Weighing swaps in a minibinder against FAD synthase

The target is FAD synthase from Archaeoglobus profundus: MVRVVATGTFDIIHPGHIRFLEEAKKLGDELIVIVAREKNVRHKPKPIIPEEQRVRVVSALKPVDKAILGDEHDIFKPIMELKPDIIALGYDQHFDEKKLEEELRKRGLNTRVVRIKAKEECEYCSSTKIIKRIVDVVKSRLQEYEEFFRSRGML

The starting minibinder is: SWRKLYADGDETGENLPILEELEEQVEDLLKWWKKLKRLVNQSFKRAYKAAGGSDRKQLKKDNRKNQKTLKDFIKIVQFTLKVVRTHRASF

All structures and binding effects here are computed, not measured, and may be mistaken.

Q: In the starting design, our current lead, binder R3 touches target I75 and the like-charged R42, S43 touches M154, and V83 touches I48 and I131. Is the R3E+S43T+V83M variant predicted to be a stronger binder?

A: No, it is predicted to bind about as well, so the lead stays. Binder E3 forms a salt bridge with target R42 and a hydrogen bond with H43, T43 bonds to M154's backbone, and M83 trades I131 for I134. The contacts don't explain why relieving the repulsion brings no gain.

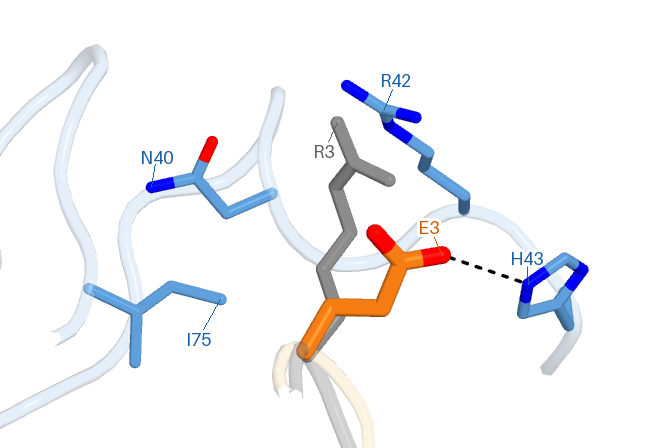
R3E beside target R42, H43 and I75, with the old side chain gray, the new one orange and target residues blue. In every panel, a dashed line is a polar contact in that particular model; the text goes by what most predictions agree on, which may be fewer bonds.

Q: Binder L5, in a loop, hydrogen-bonds through its backbone to target T7 and Q93, while L29, in the first helix, rests on target K139. If the current lead acquired L5S+L29P, which way would predicted binding move?

A: Sharply downward, most likely, and the variant is dropped. It cannot be placed reliably on the target. Proline may break the helix, though serine could share the blame.

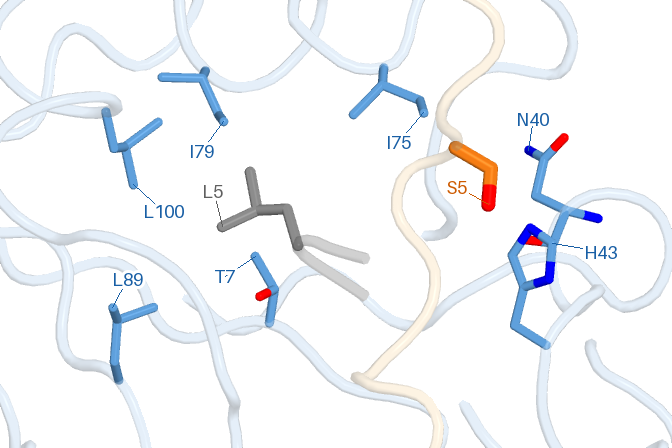
L5S laid onto the lead's pose, near target T7, I75 and L100.

Q: Binder W2 nestles among target F76, F95, K99, L100 and E103, and binder L5 leans on target T7. True or false: relative to the current lead, W2F+L5Q would favor predicted binding.

A: False; binding is expected to be unaffected, and neither swap is kept. Binder F2 holds all those neighbors except K99, while Q5 only grazes target F95. A smaller aromatic ring seems enough for this largely hydrophobic patch.

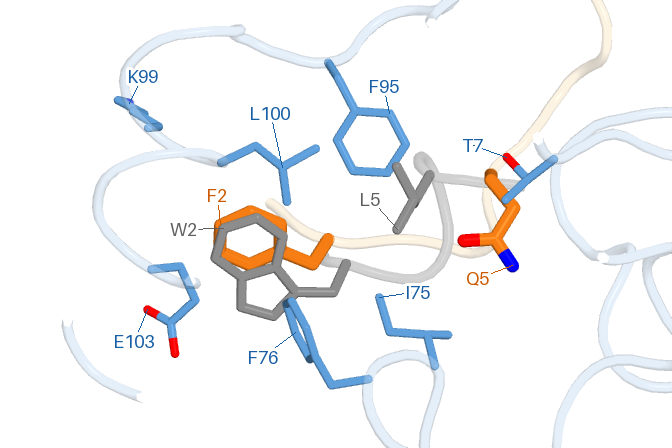
W2F+L5Q with target T7, F76, F95 and L100.

Q: Besides W2 in that patch, the binder sets L22 against target K132 and V135, and V40 against target F149. Would W2L+L22H+V40F be predicted to mature affinity?

A: No, modelled affinity erodes severely, and the lead stands. No dependable pose emerges to show why. Losing a ring, placing polar histidine against valine and crowding target F149 are all possible causes.

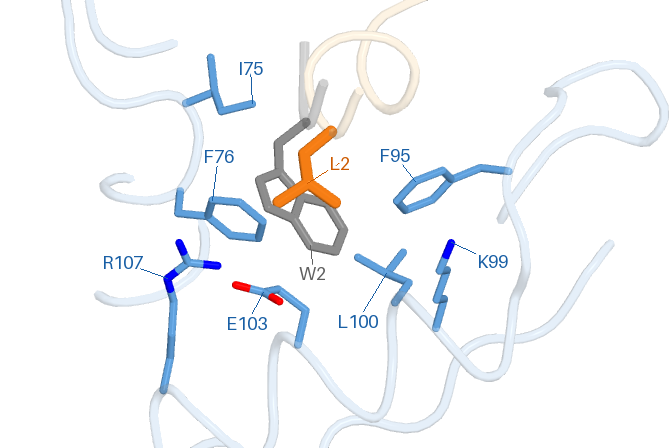
W2L among target F76, F95, K99 and L100.

Q: Along the loop from W2, binder Y6 lies against target T7, I34, A36 and I75 and hydrogen-bonds to I75's backbone. Binder G9's backbone bonds to target D92. Rate W2F+Y6F+G9S as a modification to predicted binding.

A: Neutral, most likely, so nothing carries forward. Binder F6 loses the bond to target I75 but keeps its packing, F2 stays in its patch, and S9 bonds to target D92. The ring at position 6 apparently matters more than its hydroxyl.

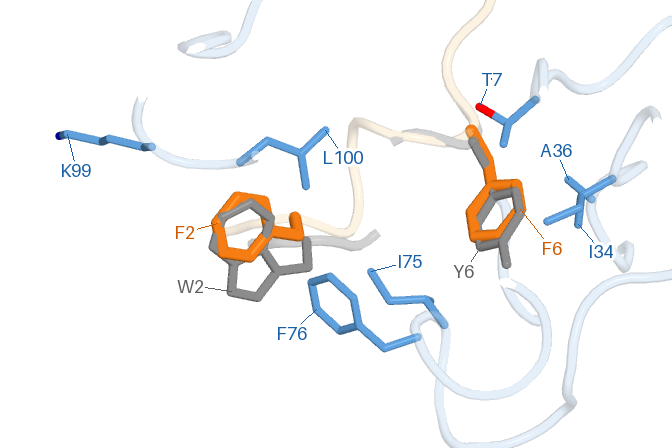
W2F+Y6F with target T7, I34, A36, I75 and F76.

Q: Binder loop residue E11 skims target H43 and K44, and the binder's terminal F91 rests on target P45. Say whether E11F+F91V raises predicted binding.

A: It doesn't; computed binding is flat and the lead is unchanged. Neither new side chain finds a lasting partner. Binder D10 gains hydrogen bonds to target H14 and S127, perhaps offsetting the lost packing and G9's lost bond to target D92.

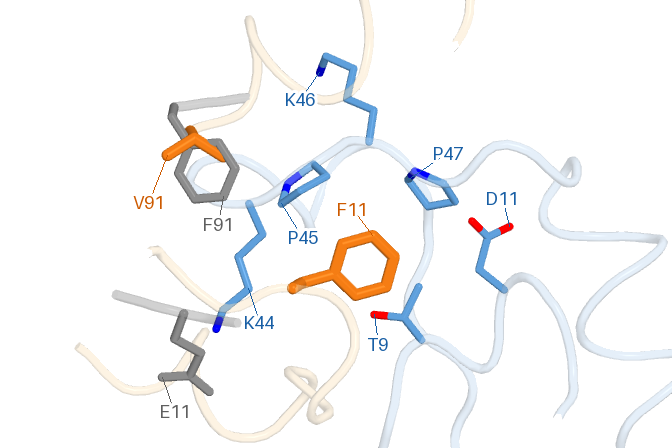
E11F+F91V near target T9, K44 and P45, with the old binder laid onto the new pose.

Q: On the binder's first helix, N15 touches target T128 and W32 brushes target L142. Is the N15Q+W32I variant expected to bind more strongly?

A: No, it is expected to bind about as well and is set aside. Binder Q15 adds a hydrogen bond to T128 and I32 settles against L142, adjustments that may be too modest to matter.

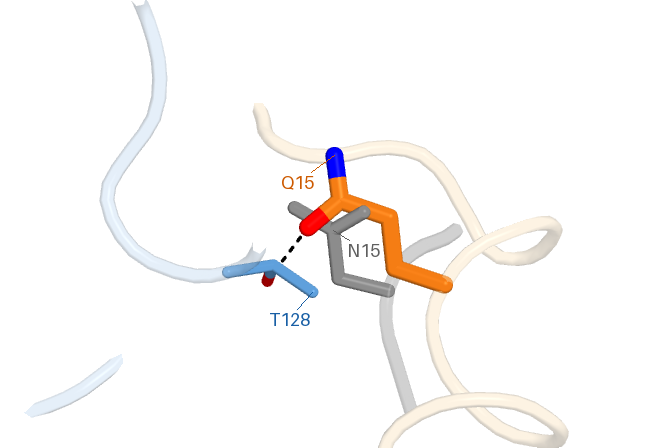
N15Q beside target T128.

Q: On the same helix, I18 meets target T128, and L36 sits among target Y145, E146, F149 and L155. Supposing the current lead acquired I18L+L36W, where would predicted binding go?

A: Far downward, most likely, so both swaps are discarded. The variant has no trustworthy pose. Tryptophan may be too bulky for leucine's space, but I18L is not tested separately.

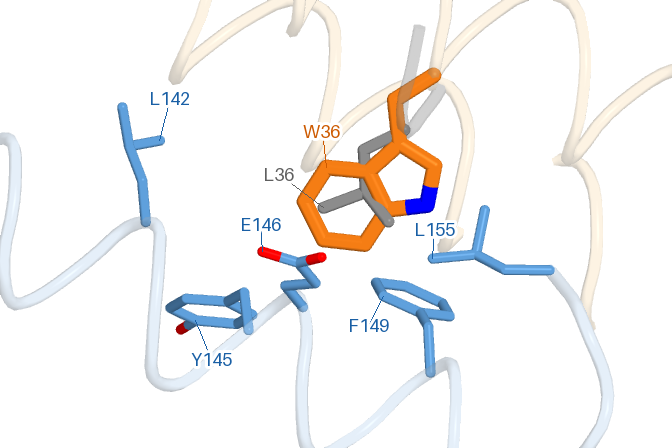
L36W among target Y145, E146, F149 and L155.

Q: Binder G9, N15 and S43 contact target D92, T128 and M154, respectively. True or false: G9K+N15Y+S43I would improve the current lead's predicted binding.

A: False; it is predicted to disfavor binding heavily, and the lead remains. With the pose uncertain, contacts offer no explanation. Every swap adds bulk, and these may exceed the room that accommodates S9, Q15 and T43 in earlier variants.

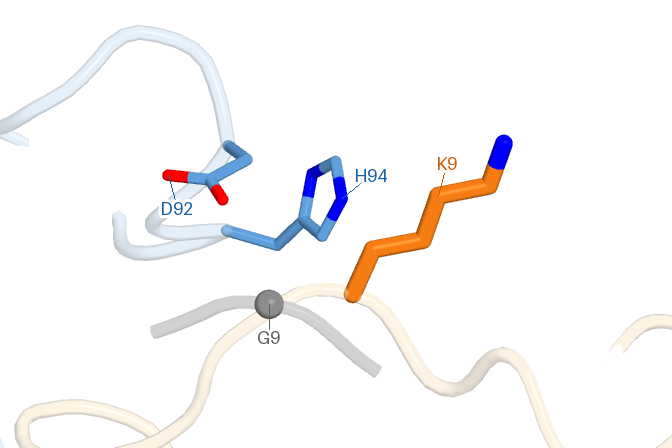
G9K laid onto the lead's pose, beside target D92 and H94.

Q: Binder W32 hardly reaches target L142, while H87, on the binder's second helix, touches target P45, I48 and I131. Would W32R+H87K count as affinity-maturing in the predictions?

A: Yes, it matures predicted affinity and becomes the current lead. Binder R32 lies along L142 and forms a salt bridge with target E146. Binder K87 keeps I131 and hydrogen-bonds to target S127. Both residues offer a hydrocarbon stem and a charged tip, which plausibly suits these mixed surfaces, though their contributions cannot be separated.

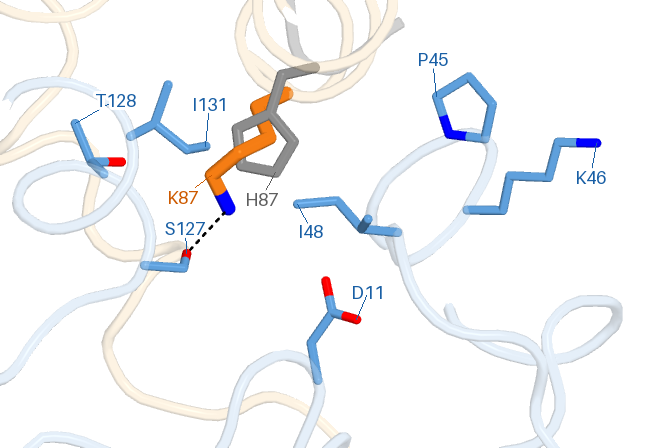
H87K with target D11, P45, S127 and I131.

Q: Binder L29 touches target K139, S43 touches M154, and F73, on the second helix, touches R141 and Y145. Rate L29Y+S43V+F73W for its effect on predicted binding.

A: Neutral, most likely, so the lead holds. Binder Y29 adds target V135 and V138, V43 adds L155, and W73 keeps the same partners. Binder W33 loses target V138, so packing may be redistributed more than improved.

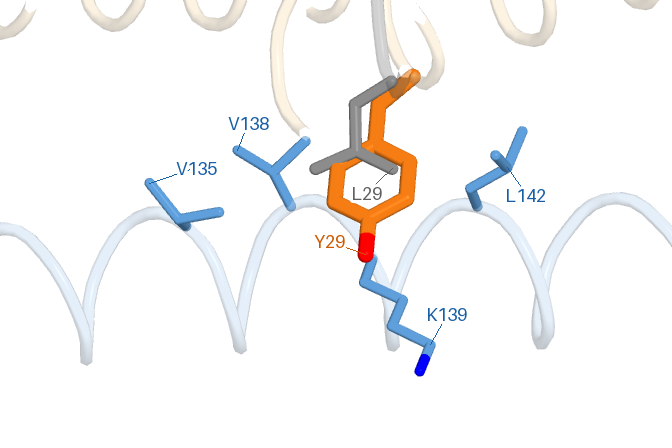
L29Y with target V135, V138, K139 and L142.

Q: In the current lead, Q25 grazes target V135, W33 presses against target V138, R141, L142 and Y145, and R88 has no regular partner. Say whether Q25I+W33A+R88L raises predicted binding.

A: It does, by prediction, and this variant becomes the current lead. Binder I25 still only grazes V135, A33 just brushes L142, and L88's backbone bonds to target K44. Elsewhere, binder Y6 and D10 gain hydrogen bonds to target G8 and H14, respectively. Removing the tryptophan may let the binder seat better, but no swap can be credited alone.

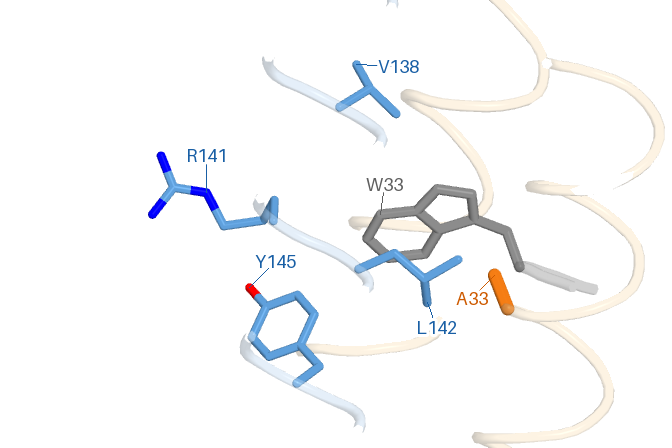
W33A facing target V138, R141, L142 and Y145.

Q: Binder W2 still fills its patch, and D8 now bonds to the backbone of target T9 and F10. Binder D10 bonds to target H14 and the backbone of S127. Is the W2K+D8I+D10T variant a stronger binder by prediction?

A: No, it is predicted to be weaker and is dropped. Binder K2 loses hold of the patch, I8 and T10 make only glancing contacts, and L5 and Y6 lose backbone bonds to the target. Removing the ring and both carboxylates probably loosens the whole loop.

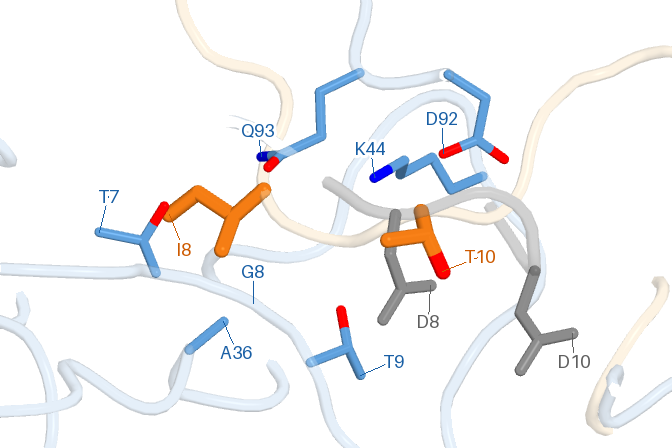
D8I+D10T near target G8, T9, K44 and D92, with the old binder laid onto the new pose.

Q: Binder A7's backbone bonds to target Q93, A33 brushes L142, and F73 now spans V138, R141, L142 and Y145. If the current lead took on A7D+A33I+F73W, how would predicted binding move?

A: Downward, most likely, so the lead stays. Binder D7 gains a salt bridge with target K44 and a hydrogen bond with H43, and I33 meets L142. However, binder W73 loses target V138, and Y6 loses its bond to G8. Added bulk or a shifted loop may outweigh the gains, although F73W is tolerated in an earlier combination.

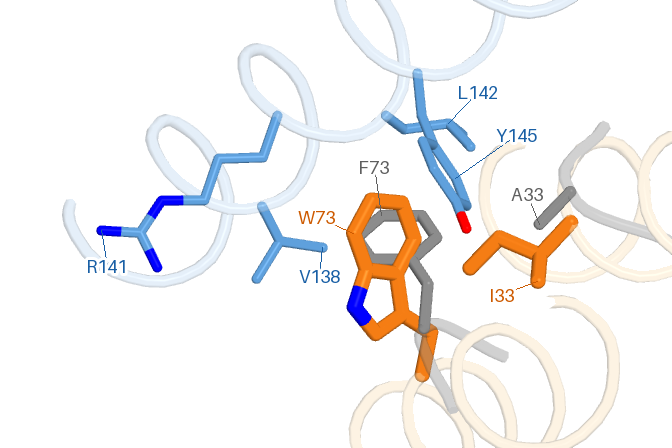
A33I+F73W with target V138, R141, L142 and Y145.

Q: Binder D10 engages target H14, S126 and S127, while A89, in the binder's tail, skims target K44 and K46. True or false: relative to the current lead, D10V+A89R would favor predicted binding.

A: False; it is expected to disfavor binding and is not kept. Binder V10 only grazes target D92, and R89 finds no stable partner. Valine's side chain cannot make aspartate's hydrogen bonds, which is the likelier cause.

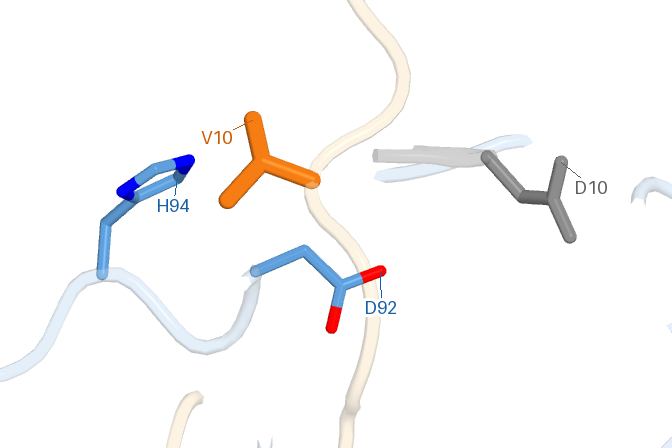
D10V near target D92 and H94, with the old binder laid onto the new pose.

The best design overall carries Q25I+W32R+W33A+H87K+R88L and is predicted to bind far better than the start: SWRKLYADGDETGENLPILEELEEIVEDLLKRAKKLKRLVNQSFKRAYKAAGGSDRKQLKKDNRKNQKTLKDFIKIVQFTLKVVRTKLASF

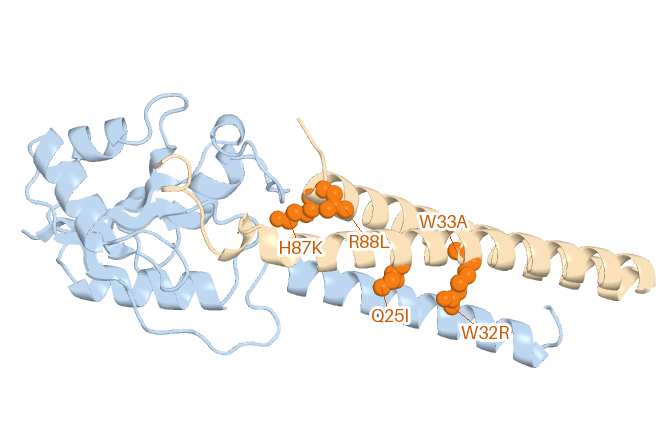
The whole final complex, with the target pale blue, the binder pale orange and side chains that differ from the start as orange spheres.

Against this target, the predictions favor an opening loop anchored by aromatic rings at binder positions 2 and 6, a small residue at 9, and aspartates at 8 and 10 to accept hydrogen bonds. Along the helices, they favor hydrophobic binder residues such as L22, L29, L36, V40 and F73 against the target helix that includes K132 and F149. Long, positive side chains suit binder positions 32 and 87, which in the final model pair with target E146 and D11. Alanine suffices at binder position 33, alongside I25 and L88.

Because the swaps come in groups, the cautions are inferences. The predictions lean against proline within the binder's first helix, much larger side chains at 9, 36 or 40, and giving up the ring at 2 or the aspartate at 10.